# Reading a minibinder's interface with a YjbQ family protein

The starting design is an 81-residue minibinder that lays its third helix across a YjbQ family protein from Thermoprotei. The structures and outcomes described here all come from computation, so they are plausible but untested by experiment.

Target sequence: MPNVLEIPMKGEYDVYDITHEISKYAKENNVQNGIIIVYSKDPLVRFITIEYDADLLLDFKKLLSEIAGDNRFLKASILSPSITIPVINGRLELGSFQQIVVLDLNEREGTRKICFLAVEY

Starting binder sequence: PSLIELAQELIAILEAPGPLDQQKLRALLEEAQGDPLLARMVEYAIKYGEMNKPFLIDKAEYYVEDKEAEEAAAAGGGENN

Here is the predicted structure of the unmutated complex.
């Protein structure tokens, strides 16, 4: 059954690294080998895999504005509403220093709902 | 200090209340130069540790586990055979 994580976020391109929360979810559900699906029904909540580097994140935000201007839904349309993470021997299969980042494209601060679903082998 | 002790020091610095102690992190980086992965974790803590504490703590804990397993394997057997 999916678990729901509620994250207070500031909107306006706020970012939150959820890698630890996904790892915690896998541990709590005793997922040793399988996958975790991370998603949100909020049309302005999106996921990227990126190093949580302030300069890179700033450049990413600039790139989005260059591509899509000020239309938040257009920005959301080119980003992923979900991400699938393999779990091998109890650990998330991520690249070196790659982190899973929530991007909040909403205008105002609020609580964002992030859903987790595990499928075990 | 061993690589395990250095990684445990990184965890202690990350878990300490208040701002990260940059002097301790820089001293730790000098001691970590013998291991590229540990050195990179300490460098990441210096530059981005305030925004990455849970991630780095998890990563350092996995590092300790992996080093303990390597040391147990080395103590129990040889290599190059």
């Amino acid at each position: 059954m999916p678990n729901v994580l509620e994250i207070p976020m500031k909107g306006e391109y706020d970012v939150y690294d959820i890698t630890h929360e996904i790892s915690k979810y896998a541990k709590e559900n005793n997922v040793q080998n399988g996958i975790i699906i991370v998603y949100s029904k909020d049309p302005l909540v999106r996921f990227i895999t990126i190093e949580y580097d302030a300069d890179l994140l700033l450049d990413f935000k600039k790139l989005l504005s260059e591509i899509a201007g000020d239309n938040r839904f257009l920005k959301a349309s080119i980003l992923s509403p979900s991400i699938t993470i393999p779990v091998i021997n109890g650990r998330l299969e991520l690249g070196s220093f790659q982190q899973i980042v929530v991007l909040d494209l909403n205008e105002r601060e609020g609580t964002r709902k992030i859903c987790f679903l595990a499928v075990e082998y | 200090p061993s690589l395990i002790e250095l990684a445990q020091e990184l965890i202690a610095i990350l878990e300490a209340p208040g701002p990260l102690d940059q002097q301790k992190l820089r001293a730790l980086l000098e001691e970590a130069q013998g291991d590229p992965l540990l050195a990179r974790m300490v460098e990441y803590a210096i530059k981005y540790g305030e925004m990455n504490k849970p991630f780095l703590i998890d990563k350092a804990e996995y590092y300790v586990e992996d080093k303990e397993a390597e040391e147990a394997a080395a103590a129990g057997g040889g290599e190059n055979n």

Toward the start of that helix, binder Arg40, Met41 and Tyr44 gather around target Phe97, as do Phe55 and Lys59 farther along. Binder Tyr48, Met51 and Asn52 meet the target loop carrying Tyr52 and Asp53. Binder Pro54 and Asp58 rest on target His20, while Tyr62, Glu65 and Asp66 surround target Arg91.

Each candidate is made from the incumbent, the best design so far, and compared with it. Mutations are always in the binder, and in its third helix unless stated otherwise.

## Gln22Met and Phe55Tyr

Binder Gln22, in the second helix, has no lasting contact with the target. Phe55 packs against target Thr19, Phe97 and Gln99. Which binds more tightly in the model, this double mutant or the starting design?

Prediction: The double mutant, which becomes the incumbent.

Tyr55 keeps the ring's packing, and its hydroxyl adds a hydrogen bond to the backbone of target Phe97. Met22 stays out of the interface. The tyrosine is the more obvious explanation, but neither mutation is tested alone.

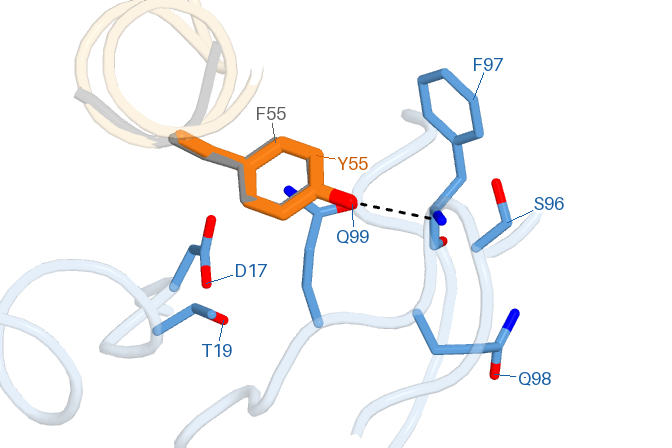
Phe55Tyr near target Thr19, Phe97 and Gln99, with the old side chain gray, the new one orange and target residues blue. Each close-up shows one of several predicted models, with close polar atoms joined by dashes; the text follows the consensus of the predictions, so the two can differ.

## Tyr48Arg

Binder Tyr48 lies against target Asp53 and hydrogen-bonds to it. Is the target expected to be bound less tightly after Tyr48Arg?

Prediction: Yes, less tightly.

Arg48 forms salt bridges with target Glu51 and Asp53, and binder Tyr44 gains a hydrogen bond to Glu51. However, Tyr44 loses its bond to target Gln99, and binder Arg40 and Lys59 leave target Phe97. The new charge pairs apparently do not repay those losses.

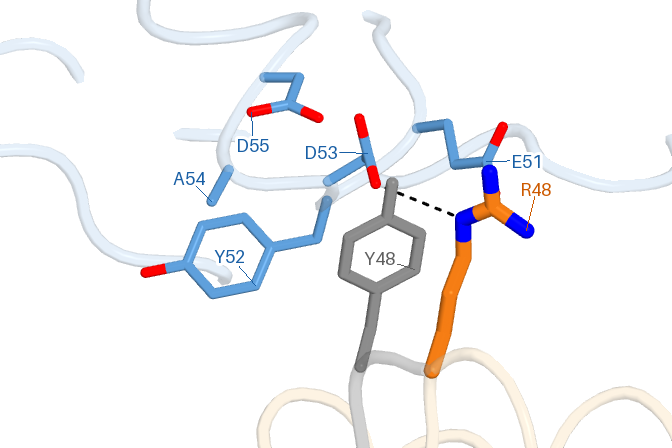
Tyr48Arg beside target Glu51, Asp53 and Asp55.

## Leu56Phe

Binder Leu56 only grazes target Phe97. What is the expected affinity change for Leu56Phe?

Prediction: A large decrease.

The model finds no reliable binding pose, so there are no new contacts to read. A rigid, bulkier ring may crowd Phe97 or disturb the binder's own packing.

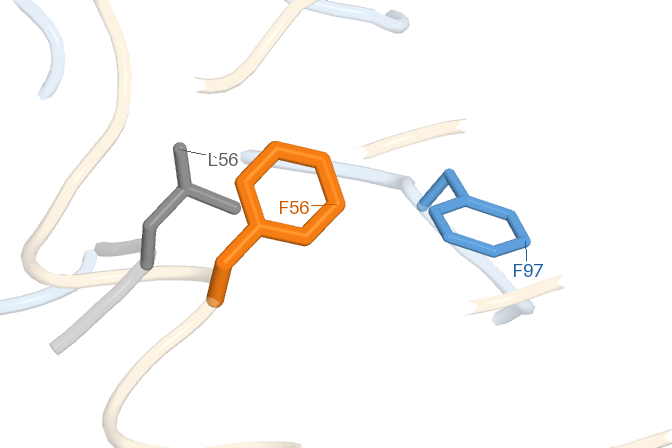
Leu56Phe next to target Phe97.

## Lys47Thr and Glu65Arg

Binder Lys47 brushes target Asp55, and Glu65 forms a salt bridge with target Arg91. Would this candidate be expected to lose its grip?

Prediction: Yes, its grip would loosen greatly.

Its placement on the target becomes uncertain. Arg65 would bring a positive charge toward Arg91, while Thr47 removes one near an acidic loop. Either could be responsible.

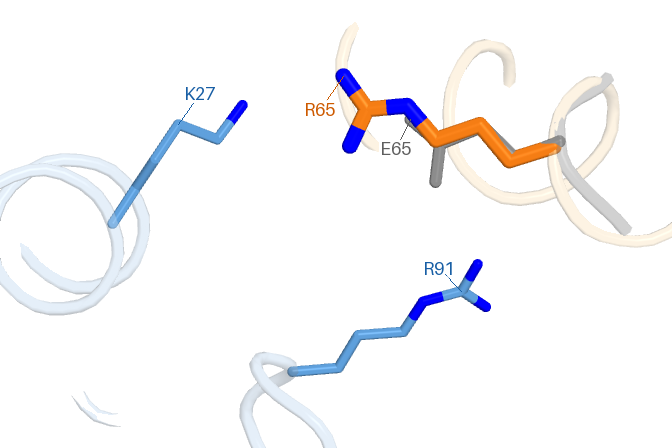
Glu65Arg, laid onto the incumbent's pose, with target Lys27 and Arg91.

## Asp58Tyr

Binder Asp58 packs on target His20 and hydrogen-bonds to it. Does Asp58Tyr retain less predicted affinity than the incumbent?

Prediction: Yes, far less.

No dependable complex emerges. A short carboxylate is a natural partner for a histidine, and a long aromatic side chain probably cannot reproduce that geometry.

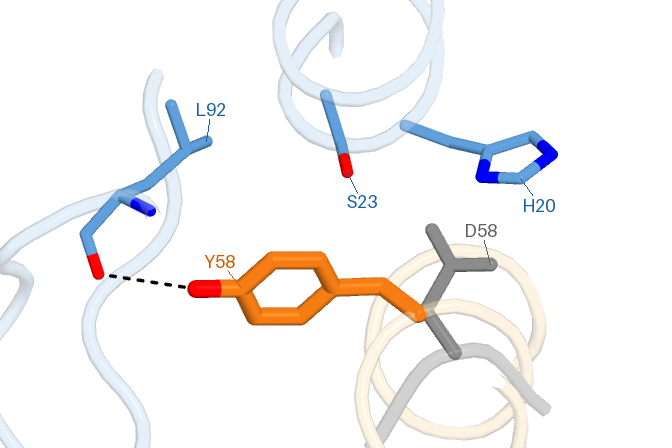
Asp58Tyr with target His20, Ser23 and Leu92.

## Met41Asn

In the incumbent, binder Met41 has only a light contact with target Phe97. Which should bind more tightly, Met41Asn or the incumbent?

Prediction: The incumbent, by a wide margin.

The candidate has no convincing pose, which so light a contact does not explain. Asparagine is polar and a poor helix former, so the damage may lie within the binder.

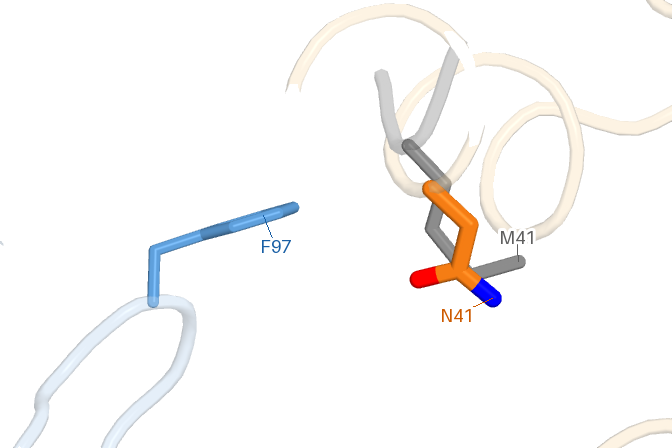
Met41Asn beside target Phe97.

## Arg40Met and Asn52Phe

Binder Arg40 leans on target Phe97. Asn52 packs on target Tyr52 and hydrogen-bonds to its backbone and to target Gln99. Is the target expected to be held less tightly after these mutations?

Prediction: Yes, much less tightly.

The model cannot place this candidate with confidence. A phenylalanine side chain cannot make the hydrogen bonds of Asn52, a plausible cause, though Met40 may contribute.

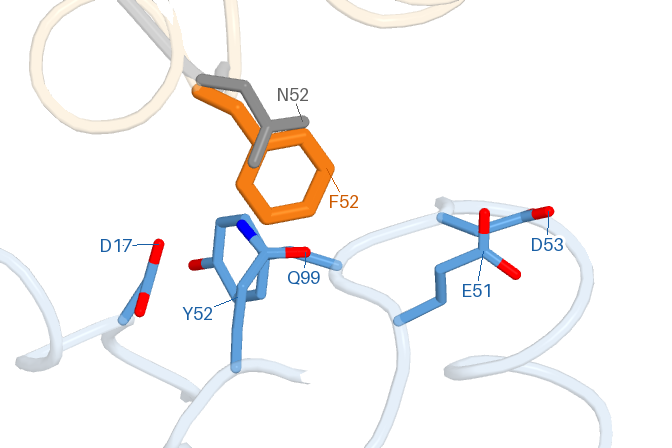
Asn52Phe, laid onto the incumbent's pose, near target Tyr52, Asp53 and Gln99.

## Tyr48Asp

Binder Tyr48 still packs on and hydrogen-bonds to target Asp53. What affinity change is expected for Tyr48Asp?

Prediction: A large increase, and this candidate becomes the incumbent.

Asp48 sits close to the like charge of target Asp53, but it accepts a hydrogen bond from the backbone of target Ala54. Binder Lys47 now pairs with Asp53, and binder Leu37 and Met41 pack on target Phe97. A short side chain seems to let the helix seat better, with Lys47 perhaps easing the repulsion. Judging by the nearest charge alone would miss this.

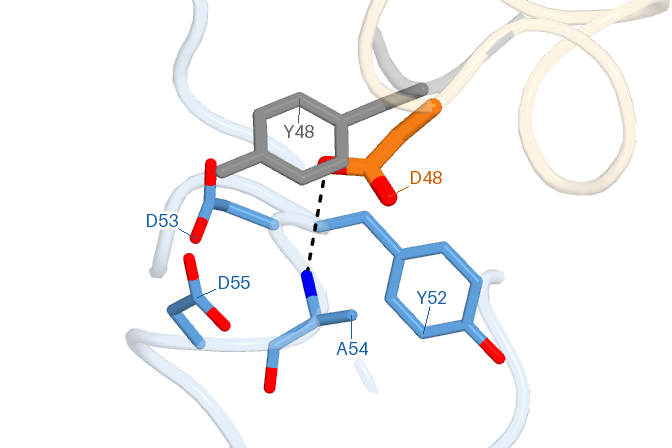
Tyr48Asp against target Tyr52, Asp53, Ala54 and Asp55.

## Tyr44Lys

Binder Tyr44 packs on target Glu51, Tyr52 and Phe97, and hydrogen-bonds to the Tyr52 backbone and to Gln99. Would the modelled grip weaken with Tyr44Lys?

Prediction: No, it would tighten, and Lys44 is carried forward.

Lysine preserves the hydrogen bonds and the Phe97 packing while adding a salt bridge to target Glu51. Binder Met51 also settles onto target Asp53. Lysine probably suits this spot because its hydrocarbon stem can lie against a ring while its charged tip meets an acid.

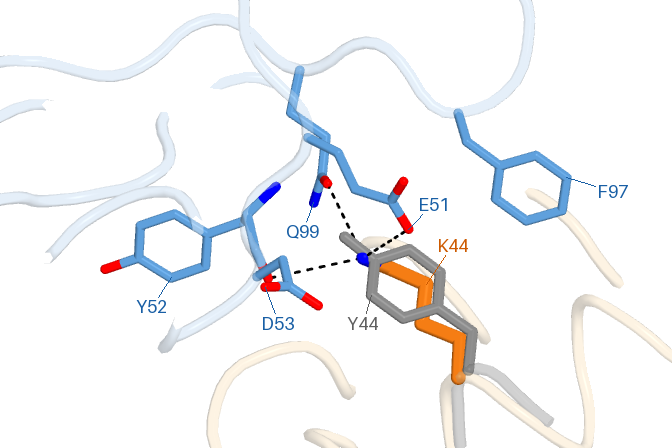
Tyr44Lys among target Glu51, Tyr52, Phe97 and Gln99.

## Asp48Lys

Binder Asp48 bonds to the backbone of target Ala54, close to target Asp53. Does Asp48Lys keep less predicted affinity than the incumbent?

Prediction: Yes, much less.

No trustworthy pose remains. Although lysine complements the charge of Asp53, it cannot accept the backbone hydrogen bond. As with arginine earlier, a long positive side chain seems a poor fit here.

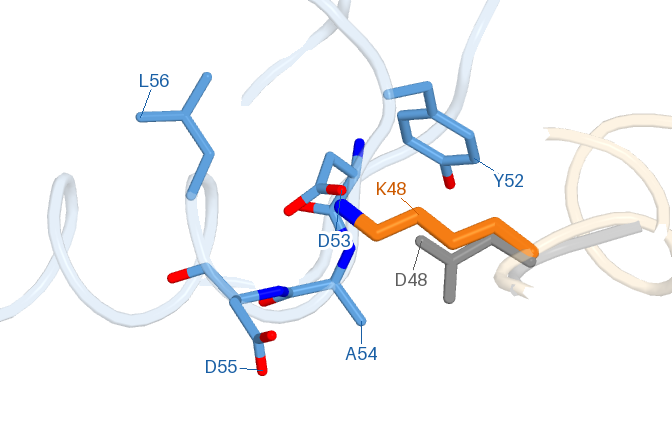
Asp48Lys, laid onto the incumbent's pose, near target Asp53, Ala54 and Asp55.

## Lys47Arg

Binder Lys47 now forms salt bridges with target Asp53 and Asp55. Between Lys47Arg and the incumbent, which is modelled as the tighter binder?

Prediction: The incumbent.

Arg47 keeps target Asp53 but exchanges Asp55 for Glu51. Binder Arg40 and Lys44 already pair with Glu51, so the exchange may leave the loop's charges less well matched. Preserving a charge need not preserve its partners.

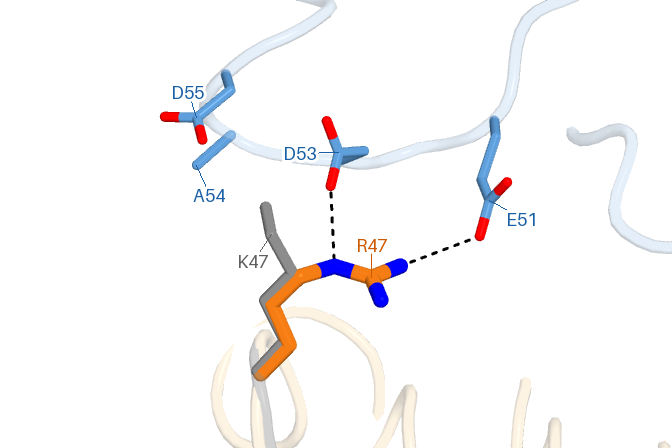
Lys47Arg with target Glu51, Asp53 and Asp55.

## Asp48Glu and Asp58Ser

Binder Asp48 hydrogen-bonds to the backbone of target Ala54, and Asp58 to target His20. Is binding expected to be looser after these mutations?

Prediction: Yes, far looser.

Glu48 keeps the backbone bond but presses against the like-charged target Asp53, and Ser58 makes no lasting contact. Binder Met51 leaves target Asp53 and Ala54, and Lys44 loses target Gln99. Binder Tyr55's intermittent bond to the target Phe97 backbone reappears. Extra length at 48 and the loss of His20 may both matter, but this candidate cannot separate them.

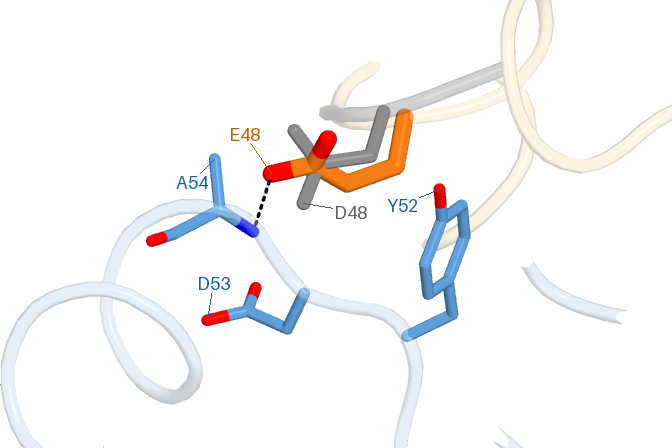
Asp48Glu beside target Tyr52, Asp53 and Ala54.

## Asp48Phe and Asn52Phe

Binder Asp48 bonds to the backbone of target Ala54, and Asn52 to the backbone of target Tyr52 and to Gln99. How is affinity expected to change with phenylalanine at both positions?

Prediction: It falls steeply.

The model settles on no clear pose. Both mutations put bulky rings where small polar groups meet the target's backbone. Asn52Phe has again come with a large predicted loss, though again with a companion mutation.

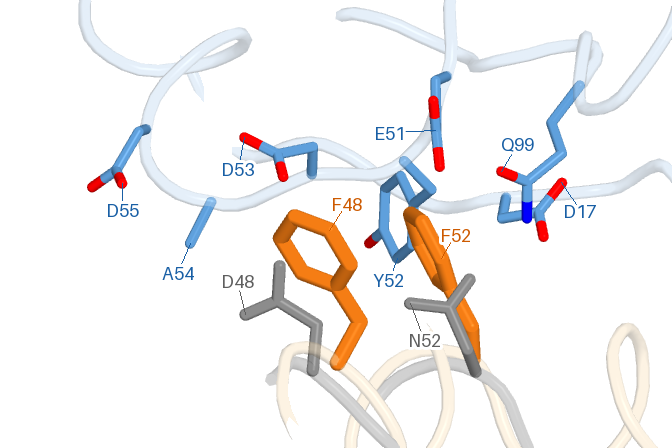
Asp48Phe and Asn52Phe, laid onto the incumbent's pose, near target Tyr52, Asp53, Ala54 and Gln99.

## Pro54Leu

Binder Pro54 packs on target His20. Would Pro54Leu be expected to lose grip on the target?

Prediction: Yes, its grip would loosen.

Leu54 also packs on His20, and binder Tyr55 bonds to the backbone of target Phe97, so the contacts do not explain the loss. Proline may give the helix a local shape that suits this surface.

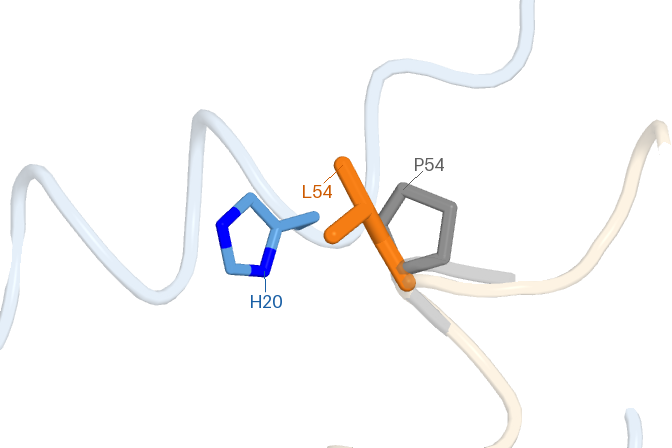
Pro54Leu against target His20.

## Arg40Gly

Binder Arg40 now forms a salt bridge with target Glu51 as well as packing on Phe97. Does Arg40Gly retain less computed affinity than the incumbent?

Prediction: Yes, it retains less.

Gly40 loses the salt bridge and scarcely reaches target Phe97, which binder Leu37 and Met41 also leave. Binder Lys44 gives up target Gln99, gaining packing on Glu51 and a salt bridge to Asp53, while Tyr55 bonds to the Phe97 backbone. Arginine appears to help hold this end of the helix in place.

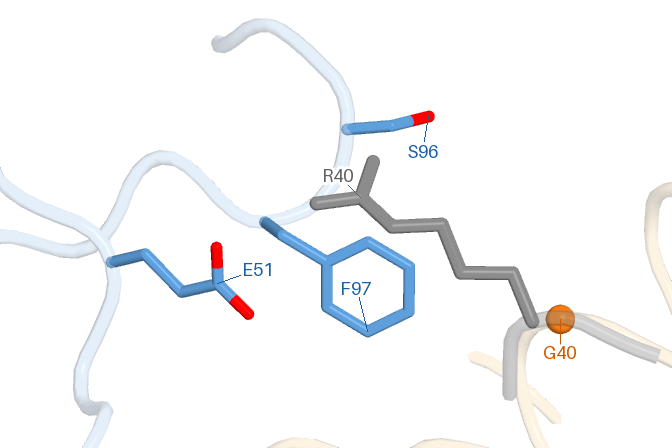
Arg40Gly with target Glu51, Ser96 and Phe97.

## Tyr62Gln

Binder Tyr62 lies against target Arg91. Which is predicted to bind more tightly, Tyr62Gln or the incumbent?

Prediction: Neither; they look equivalent, and Tyr62 stays.

Gln62 packs on Arg91 too, suggesting that this contact does not require an aromatic ring.

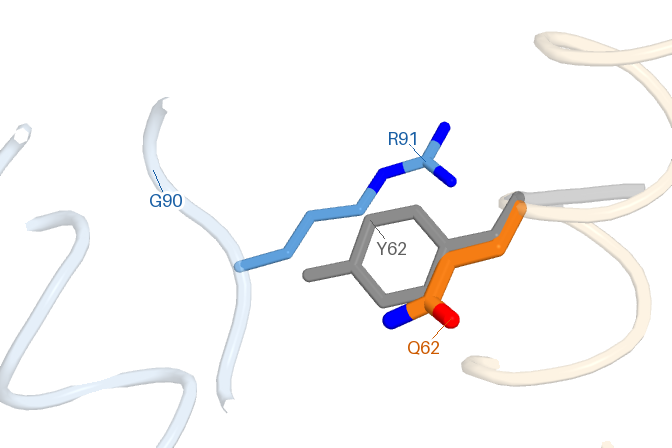
Tyr62Gln beside target Gly90 and Arg91.

## Arg40Leu

Binder Arg40 spans target Glu51 and Phe97. Is the target expected to be bound less tightly after Arg40Leu?

Prediction: Yes, less tightly.

Leu40 packs on target Phe97 but cannot form the salt bridge. As with glycine, binder Leu37 and Met41 leave Phe97, Lys44 exchanges target Gln99 for packing on Glu51, and Tyr55 bonds to the Phe97 backbone. Hydrophobic contact alone seems insufficient, which points to arginine's charge and reach.

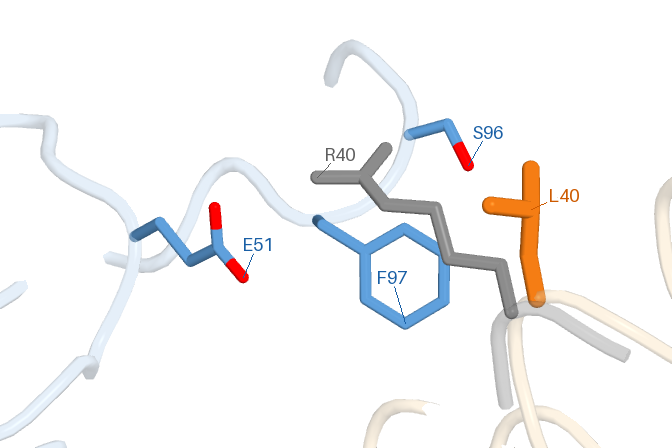
Arg40Leu with target Glu51, Ser96 and Phe97.

## Glu65Asn and Asp66Lys

Binder Glu65 and Asp66 each form a salt bridge with target Arg91. What affinity change is expected for this candidate?

Prediction: A large decrease.

Neither new residue keeps a stable contact. Farther away, binder Met41 leaves target Phe97, Met51 leaves target Asp53, and Lys44 shifts from target Gln99 toward Glu51 and Asp53, although Tyr55 bonds to the Phe97 backbone. The acidic pair probably anchors this end of the helix, but each residue's share is unknown.

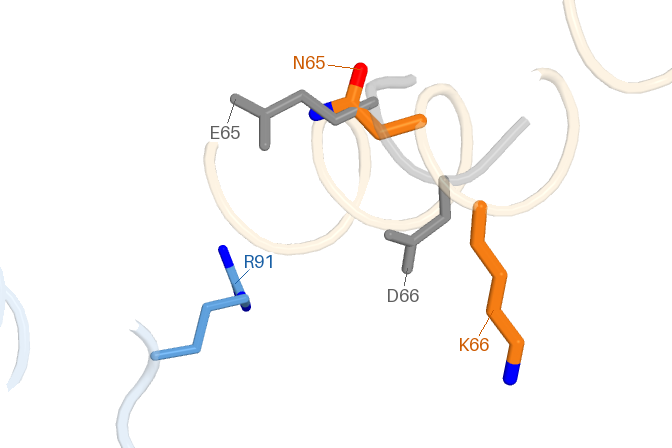
Glu65Asn and Asp66Lys near target Arg91.

## The resulting design

The best design overall carries Gln22Met, Tyr44Lys, Tyr48Asp and Phe55Tyr. Its interface is modelled with confidence, and it is predicted to bind far more tightly than the starting design.

Final binder sequence: PSLIELAQELIAILEAPGPLDMQKLRALLEEAQGDPLLARMVEKAIKDGEMNKPYLIDKAEYYVEDKEAEEAAAAGGGENN

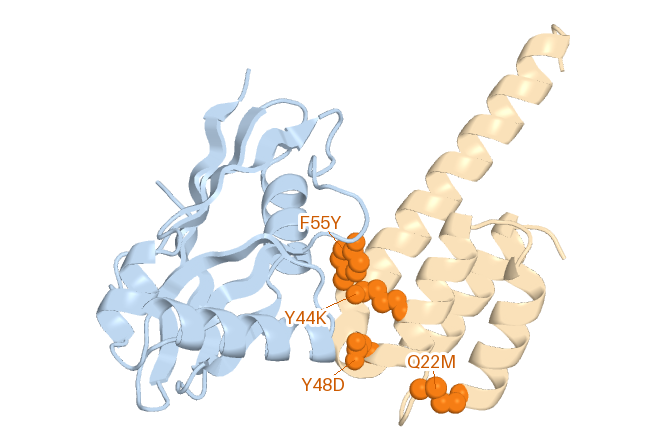
The final complex, with the target pale blue, the binder pale orange and side chains that differ from the start as orange spheres.

## What this target wants

The predictions favor a helix that covers target Phe97 with hydrophobic surface, supplied by binder Leu37, Met41, Tyr55 and the stems of Arg40, Lys44 and Lys59. The target's acidic loop favors positive residues in specific places: binder Arg40 and Lys44 for Glu51, and binder Lys47 for Asp53 and Asp55. That loop's backbone is served by small polar side chains, binder Asp48 at target Ala54 and Asn52 at target Tyr52, with binder Met51 packed alongside.

At target His20, the predictions favor binder Pro54 and Asp58. At target Arg91, they favor keeping the acidic pair at binder 65 and 66, while position 62 accepts tyrosine or glutamine.

They argue against long or positive side chains at binder 48, glycine or leucine at 40, asparagine at 41, arginine at 47, leucine at 54, and aromatic rings at 56, 58 and probably 52. Here, a new salt bridge seems to pay only when the surrounding packing and hydrogen bonds survive it.